The target is the heavy-metal-associated (HMA) domain of PacS, a probable copper-transporting ATPase from Synechococcus elongatus. The binder is a nanobody, numbered sequentially along its chain rather than by an antibody scheme.

Target sequence: NQQTLTLRGMGCAACAGRIEALIQALPGVQECSVNFGAEQAQVCYDPALTQVAAIQAAIEAAGYHAF

Starting nanobody: QVQLVESGGGLVQAGGSLRLSCAASGFTLTPELNWWYRQAPGKEREWVAAISLRGGGEWYADSVKGRFTISRDNAKNTVYLQMNSLKPEDTAVYYCNVVVEDSDGRFREYWGQGTQVTVSA

Computed backbone of the complex, before any changes:
């Protein structure tokens, strides 16, 4: 599956890289791309292993917001 | 050295309850990620629940919402999964997982060895 999430709380481009690394580390995530200017993450994941809610939980735990 | 130890699994009849524990040592637990996953026989490991220390948020897979509750005791560095209204399909090895950000900004993933939960019809 592929999902686009709107992100809030990124203060700079380095935040985008940090979020990208975090999501990529999650079990079940295949690919992640975070665009700072668009304030979005595009995530490809295996729905048998994870759900969007788990990806959102990770982003919230890191101090950002995902919609 | 980071260690995660799950406990509390066992055999229970459908409709019953169990409480799983995941005790962490070797680091100060941080608000990054505290998770439960499960793996049923012949299936791949799937996400069950997550808890954030920072925002107090809790997240659940659709299949367990309303039945499972994740919680945390910071003083004991322990995460709990209260499982109520158990069904045979909840039968699995349950694993806790943490993702920790190291000083280099890299995320590292740690797993426990798992605890077996068996729900009989």
């Amino acid at each position: 599956n592929q999902q686009t999430l709107t992100l809030r709380g990124m203060g700079c481009a380095a935040c985008a890289g940090r979020i990208e690394a975090l999501i990529q580390a999650l079990p079940g995530v295949q690919e992640c791309s975070v665009n700072f200017g668009a304030e979005q993450a595009q995530v490809c994941y295996d729905p048998a292993l994870t759900q969007v809610a788990a990806i959102q939980a990770a982003i919230e735990a890191a101090g950002y917001h995902a919609f | 050295q980071v260690q995660l130890v799950e406990s509390g699994g066992g055999l229970v009849q459908a409709g019953g309850s169990l409480r799983l524990s995941c005790a962490a040592s070797g680091f100060t637990l941080t608000p990054e990620l505290n998770w439960w996953y499960r793996q049923a026989p012949g299936k791949e490991r799937e996400w069950v629940a997550a808890i954030s220390l920072r925002g107090g948020g809790e997240w659940y897979a659709d299949s367990v919402k309303g039945r499972f509750t994740i919680s945390r005791d910071n003083a004991k560095n322990t995460v709990y999964l209260q499982m109520n209204s158990l069904k045979p399909e909840d039968t699995a090895v349950y694993y806790c997982n943490v993702v920790v950000e190291d000083s280099d900004g890299r995320f590292r993933e740690y797993w426990g060895q798992g605890t077996q939960v068996t729900v009989s019809a």

The site on the target spans two alanine-rich helical stretches, Arg18 to Ala25 and Ala53 to Ala61, along with loop residues Leu26, Pro27 and Ala48 to Gln51. It is largely nonpolar, with charges at Arg18 and Glu60.

All structures and outcomes here come from computational prediction, and none has been confirmed by experiment. Each trial is compared with the reference, the best design so far, beginning with the starting nanobody.

## Trial 1: Position 33

What happens when L33Q puts a polar side chain in CDR1?

Result: A predicted loss. In the reference, binder Leu33 rests against target Ala58 and Ala61, whereas the variant cannot be placed on the target with confidence. Alanine methyl groups offer an amide no hydrogen bonds, so glutamine probably suits this patch poorly.

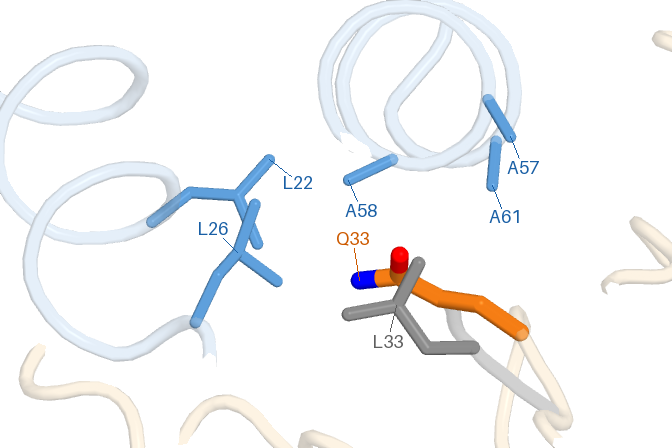
L33Q is shown near target Ala58 and Ala61, with the old side chain in gray, the new one in orange and target residues in blue. In every panel, a dashed line is a polar contact in that particular model; the text follows the consensus of the predictions, so the two can differ.

## Trial 2: Position 109

Does it matter if E109D shortens an acidic side chain in CDR3?

Result: The prediction is essentially unchanged. Binder Glu109 only grazes target Ala25 and Pro27, and Asp109 keeps no consistent contact, so there seems to be little to lose.

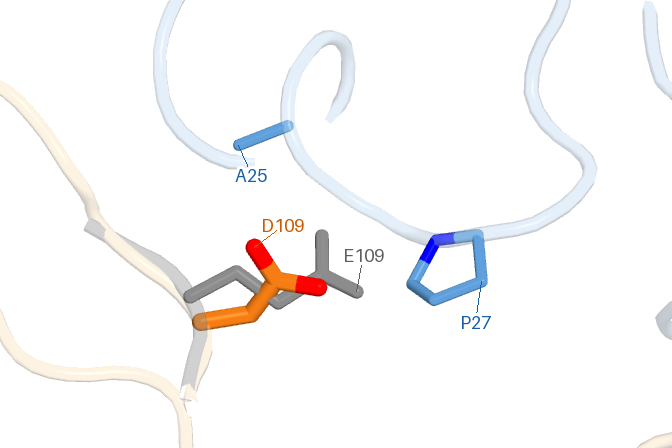
E109D is shown with target Ala25 and Pro27.

## Trial 3: Position 52

How does S52K, a long basic side chain in CDR2, fare?

Result: The calculation has no clear preference. Like the serine, binder Lys52 lies against target Ala61, and it adds a hydrogen bond to the backbone of target Glu60. Meanwhile binder Leu33 loses contact with target Ala58, which may offset the new bond.

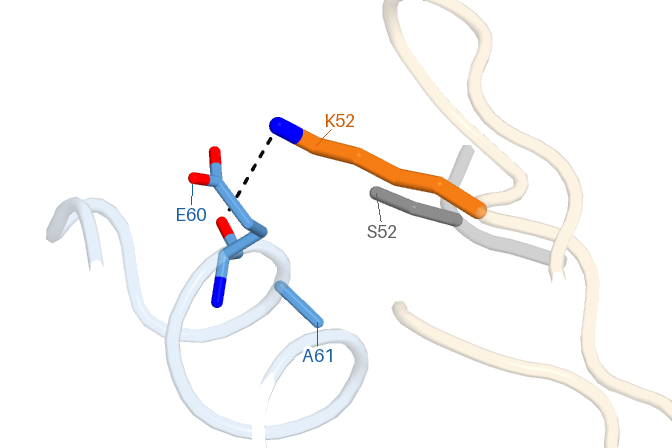
S52K is shown with target Glu60 and Ala61.

## Trial 4: Positions 33 and 109

What comes of L33V + E109D, which shortens side chains in CDR1 and CDR3?

Result: There is no appreciable predicted change. Binder Val33 keeps the contact with target Ala61 but gives up Ala58, while Asp109 just brushes target Ala25. Set beside the glutamine, this suggests that nonpolar character matters more at position 33 than the full reach of leucine.

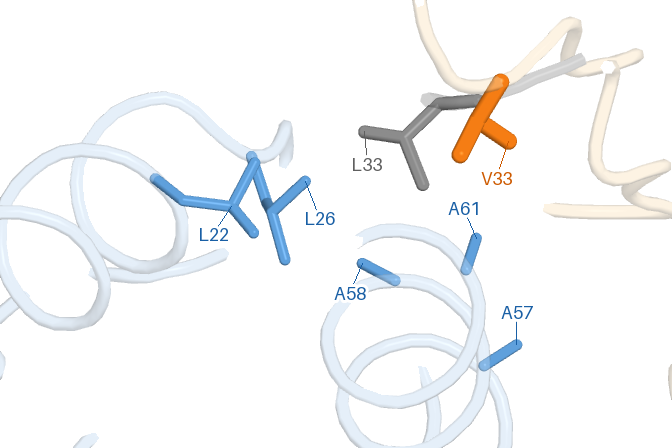
L33V is shown with target residues including Ala58 and Ala61.

## Trial 5: Positions 35 and 59

What if W35I + W59M replaces tryptophans in CDR1 and CDR2?

Result: The pair comes out about level in the calculation, although the pose shifts. Binder Trp35 covers target Leu26, Ala54 and Ala58, whereas Ile35 only skims Leu26. Binder Met59 keeps the tryptophan's contacts with target Ala57 and Glu60 and adds Ala61.

In the new pose, binder Trp47 reaches target Ala57, and binder Gly56 forms a backbone hydrogen bond with target Ala61. Binder Glu44 moves away from the like charge of target Asp46. It also leaves target Leu49, and Trp47 loses its backbone bond to that residue. These changes may roughly cancel.

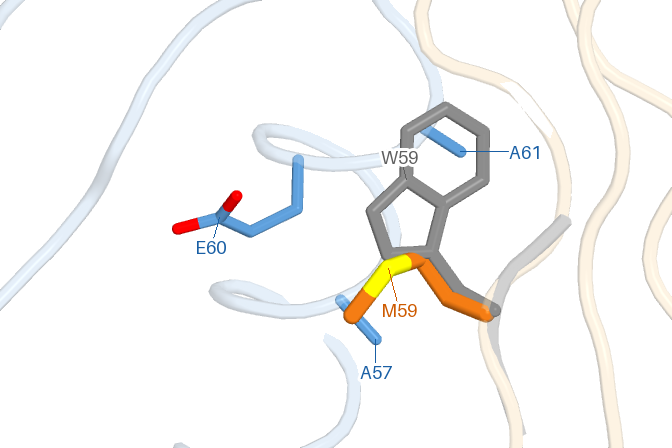
W59M is shown with target Ala57, Glu60 and Ala61, the old binder laid onto the new pose.

## Trial 6: Position 107

What is the effect of F107K, which trades a CDR3 aromatic ring for a charge?

Result: The calculation disfavors it. Binder Phe107 lies across target Arg18, Ala21 and Leu22, and with lysine no reliable pose emerges. Losing that broad nonpolar surface is a likely cause, perhaps compounded by a positive charge near Arg18.

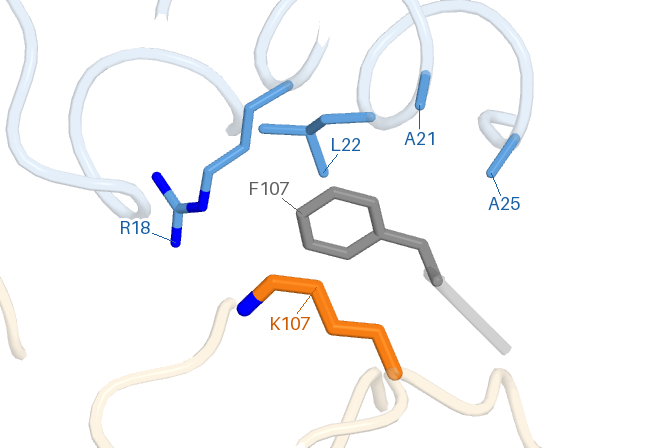
F107K is shown with target Arg18, Ala21, Leu22 and Ala25, the variant laid onto the earlier design's pose.

## Trial 7: Positions 52 and 54

How does S52K + R54S, which moves a positive charge along CDR2, compare?

Result: It is neutral in the prediction. Binder Lys52 sits against target Ala61 as the serine does, and binder Glu32 now settles there too. Binder Ser54 lacks the arginine's faint touch on Ala61, apparently at little cost.

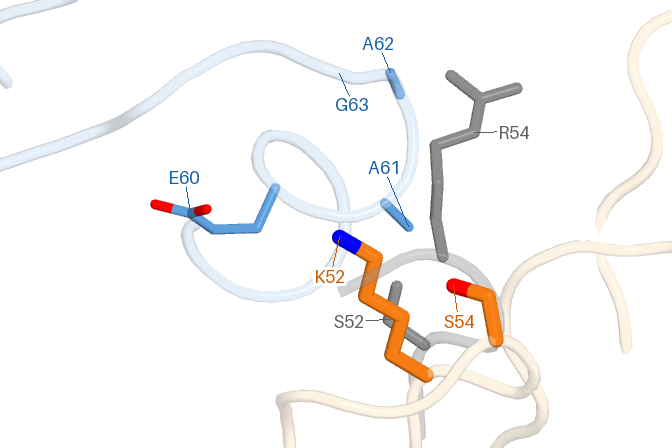
S52K + R54S is shown with target Glu60, Ala61, Ala62 and Gly63.

## Trial 8: Positions 32 and 54

What follows when E32L + R54S removes charges from CDR1 and CDR2?

Result: The calculation registers little difference. Binder Leu32 only grazes target Ala61, just as glutamate does, and Ser54 again has no lasting contact. A nonpolar side chain probably offers little where it is hardly buried.

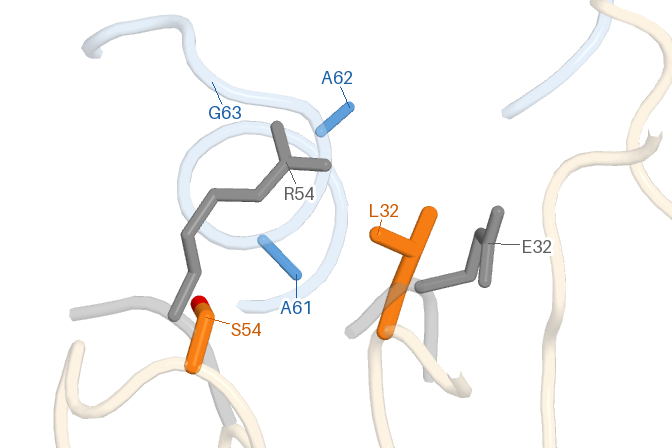
E32L + R54S is shown with target Ala61, Ala62 and Gly63.

## Trial 9: Positions 35 and 52

What does W35I + S52I do, with isoleucine at both positions?

Result: The pair brings a predicted loss. The reference has binder Trp35 on target Leu26, Ala54 and Ala58 and binder Ser52 on target Ala61, but the variant has no dependable pose. Lost ring packing or crowding by the branched Ile52 could be responsible, and this trial cannot separate them.

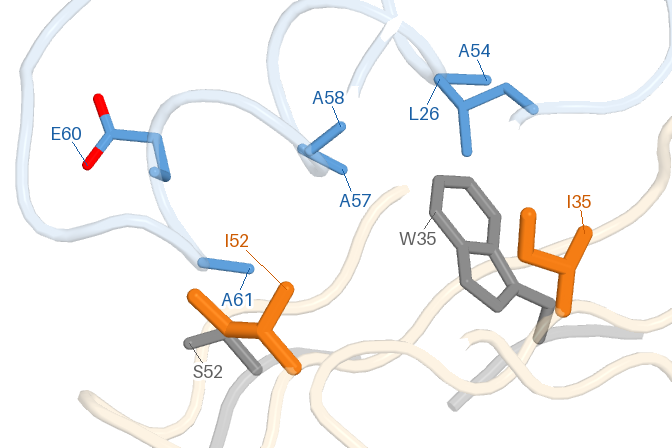
W35I + S52I is shown with target residues including Leu26, Ala54, Ala58 and Ala61.

## Trial 10: Positions 33 and 35

What if L33W + W35V moves the tryptophan within CDR1?

Result: This arrangement is disfavored by the calculation. Binder Leu33 and Trp35 together cover target Leu26, Ala54, Ala58 and Ala61, while the variant's placement is uncertain. Both new residues are nonpolar, so shape is the likelier problem, though neither can be blamed alone.

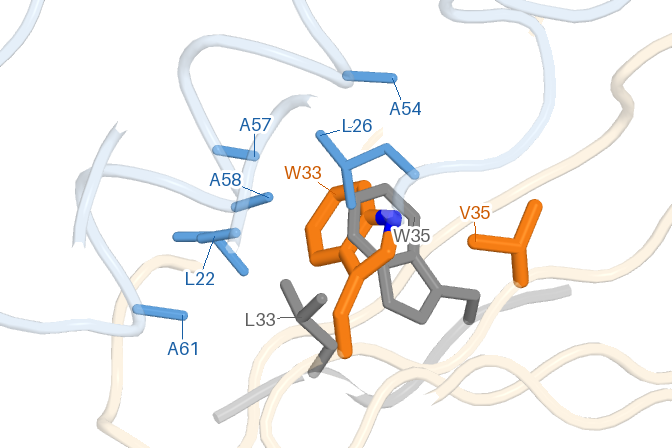
L33W + W35V is shown with target residues including Leu26, Ala54, Ala58 and Ala61.

## Trial 11: Position 109

How does E109N, an amide in place of an acid, fare in CDR3?

Result: A large predicted gain, and E109N enters the reference. Where binder Glu109 only skims target Ala25 and Pro27, Asn109 hydrogen-bonds to the backbone of Ala25. Binder Glu46 also comes to rest on target Leu49.

Aspartate is nearly the same size yet made no difference, which points to chemistry. An amide can donate a hydrogen bond to a backbone carbonyl, such as one exposed at a helix end, and a carboxylate cannot.

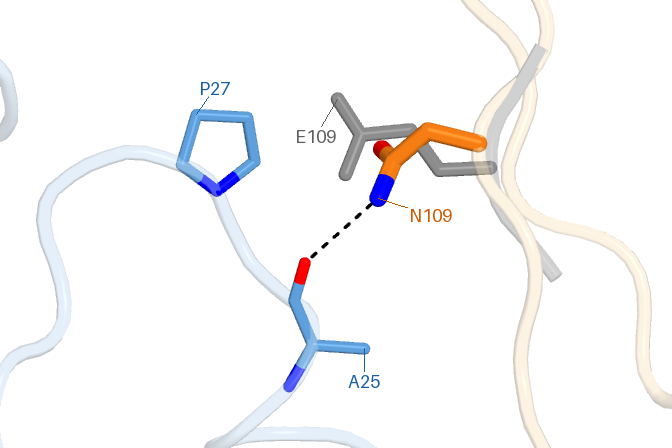
E109N is shown with target Ala25 and Pro27.

## Trial 12: Position 35

What does W35I do on its own?

Result: It gives a predicted loss. Binder Ile35 retains only a light touch on target Leu26, giving up the tryptophan's packing there and on Ala54 and Ala58. Binder Glu44 moves from target Leu49 to Ala48, and binder Glu46 and the backbone of Trp47 also let go of Leu49. In this reference, the large ring seems to help seat the neighboring framework.

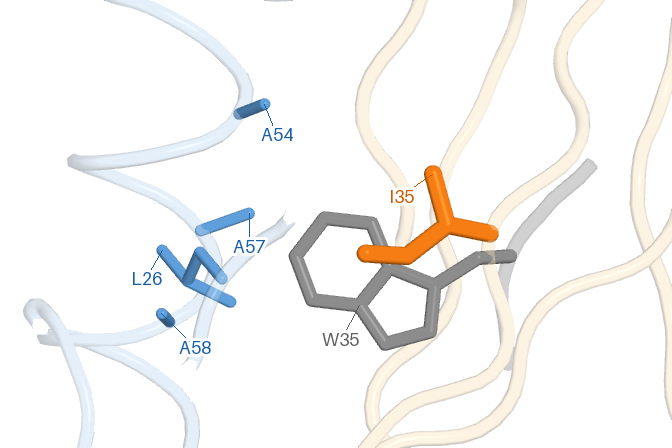
W35I is shown with target Leu26, Ala54, Ala57 and Ala58.

## Trial 13: Positions 52 and 99

What comes of S52K + V99L, which lengthens side chains in CDR2 and CDR3?

Result: The calculation favors the pair, and both mutations are carried forward. Binder Ser52 has no stable contact in this reference, whereas Lys52 lies against target Ala61. Binder Leu99 lightly touches target Leu22 and Leu26, as valine does, and extends to Ala25. Fuller nonpolar coverage may explain the gain. S52K was neutral earlier, but in a different reference, so the credit cannot go to V99L alone.

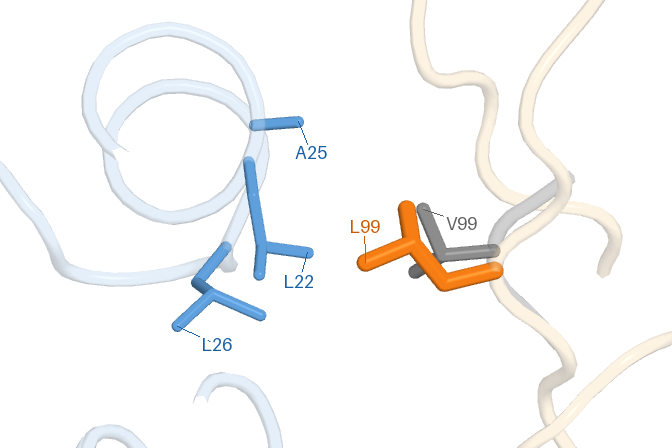
V99L is shown with target Leu22, Ala25 and Leu26.

## Trial 14: Position 107

What happens when F107A trims a CDR3 side chain to a methyl group?

Result: The outcome is a predicted loss. Binder Ala107 still meets target Leu22 but no longer reaches Arg18 or Ala21. Alanine adds no charge, so this result and the lysine one together suggest that the ring's broad surface matters.

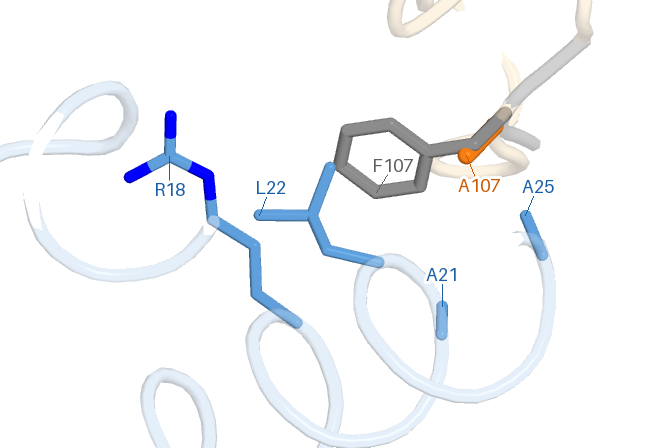
F107A is shown with target Arg18, Ala21, Leu22 and Ala25.

## Trial 15: Position 52

Does K52R, one basic residue for another, make a difference?

Result: The prediction barely moves, and lysine stays. Binder Arg52 rests on target Ala61 just as Lys52 does, so either long side chain appears to serve.

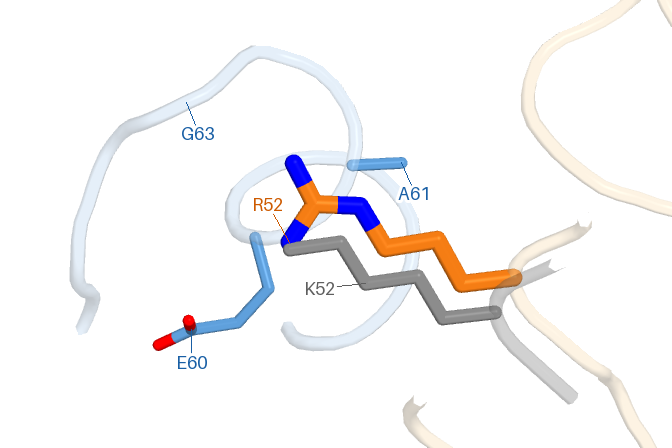
K52R is shown with target Glu60, Ala61 and Gly63.

## Trial 16: Positions 99 and 105

How does L99I + G105R, with both mutations in CDR3, compare?

Result: The calculation rates it on a par with the reference. Binder Ile99 keeps leucine's light contacts with target Leu22, Ala25 and Leu26. Binder Arg105, like the glycine, only brushes target Ala21, so its charge finds no evident partner.

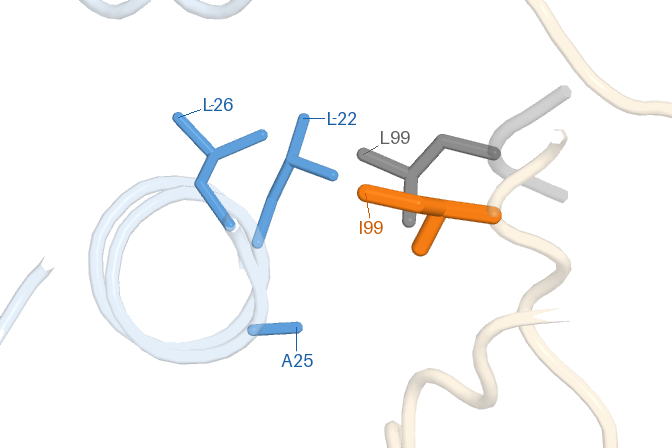
L99I is shown with target Leu22, Ala25 and Leu26.

## Trial 17: Position 57

What is the effect of G57R, which adds a positive charge to CDR2?

Result: A predicted gain, so G57R joins the reference. Binder Gly57 has no consistent contact, but Arg57 forms a salt bridge with target Glu60. Unlike Arg105, this arginine has an opposite charge within reach, which probably accounts for the benefit.

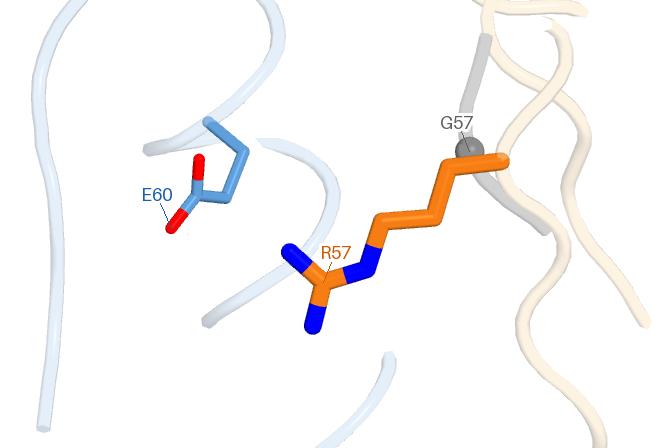
G57R is shown with target Glu60.

## Trial 18: Positions 35 and 53

What does W35I + L53R do, changing CDR1 and CDR2 together?

Result: The pair is favored by the calculation, and both mutations are kept. Binder Ile35 gives up the tryptophan's contacts with target Leu26, Ala54 and Ala58, and neither Leu53 nor Arg53 of the binder holds a contact. Binder Lys52 newly lies against target Glu60.

These contacts do not explain the gain. W35I alone was a loss in an earlier reference, so its effect may depend on the surrounding mutations, and L53R is never tested alone.

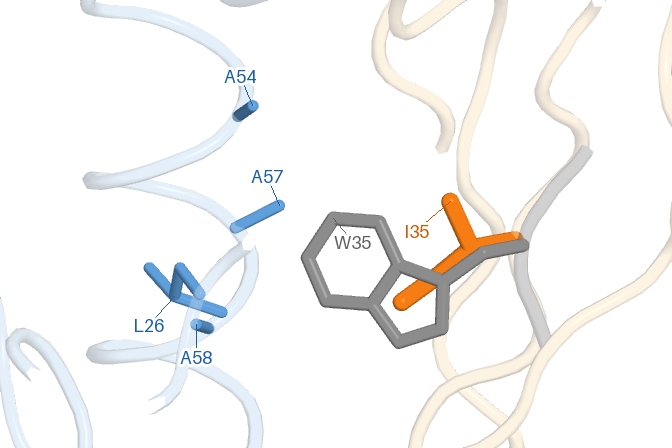
W35I is shown with target Leu26, Ala54, Ala57 and Ala58.

## Trial 19: Position 101

What if E101P puts a proline in CDR3?

Result: The calculation disfavors the change. Binder Glu101 lies along target Arg18 and forms a salt bridge with it, while Pro101 hardly reaches it. The missing charge pair is the likely cause, though proline may also constrain the loop.

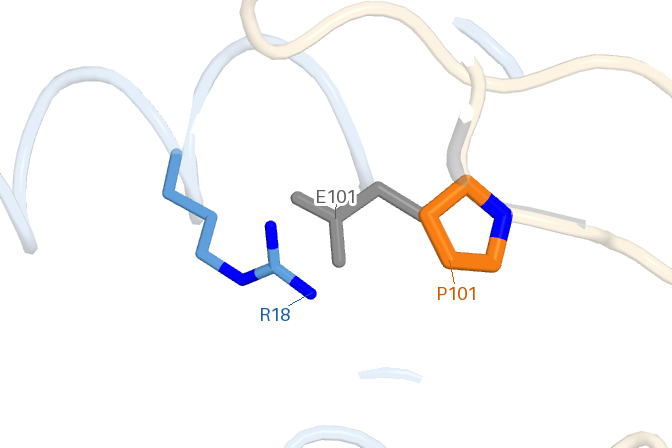
E101P is shown with target Arg18.

## The final design and what the target wants

The best design comes from trial 18 and carries W35I + S52K + L53R + G57R + V99L + E109N. It shows a large predicted gain over the start, and its interface is modelled with confidence.

Final nanobody: QVQLVESGGGLVQAGGSLRLSCAASGFTLTPELNIWYRQAPGKEREWVAAIKRRGGREWYADSVKGRFTISRDNAKNTVYLQMNSLKPEDTAVYYCNVLVEDSDGRFRNYWGQGTQVTVSA

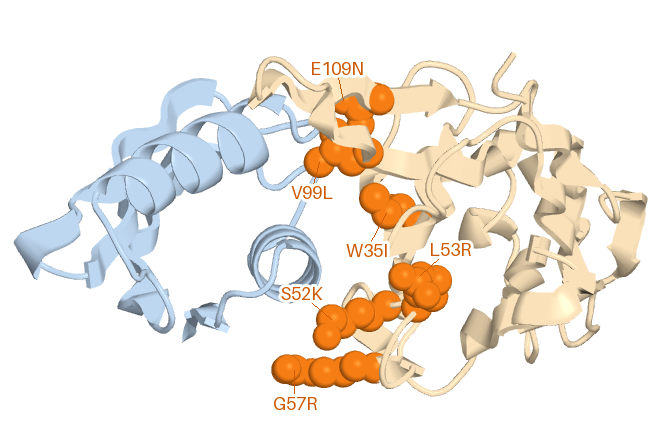
The whole final complex is shown with the target in pale blue, the binder in pale orange and the side chains that differ from the start as orange spheres.

The predictions favor nonpolar coverage of the target's helices. That means a broad ring at binder position 107 over target Arg18, Ala21 and Leu22, a modest aliphatic residue at binder position 33 by target Ala58 and Ala61, and leucine or isoleucine at binder position 99 near target Leu22. Binder Trp59 covers target Ala53, Ala57 and Glu60.

They also favor polar groups with specific partners: an amide at binder position 109 for the backbone of target Ala25, glutamate at 101 for target Arg18, and arginine at 57 for target Glu60. Lysine or arginine suits binder position 52, beside target Ala61.

The framework contributes too, though its contacts are not tested by mutation. Binder Tyr37 and Trp111 meet target Pro27. Binder Trp47 lies on target Gln51, Ala53 and Ala54 and bonds to the backbone of Leu49, which binder Glu44 and Glu46 also touch. Binder Asp62 forms a hydrogen bond with target Gln51.

In the binder, the predictions argue against glutamine at 33, lysine or alanine at 107, proline at 101 and an acid at 109. Replacing Trp35 calls for caution, since it is favored only alongside L53R in a design that already carries several other mutations.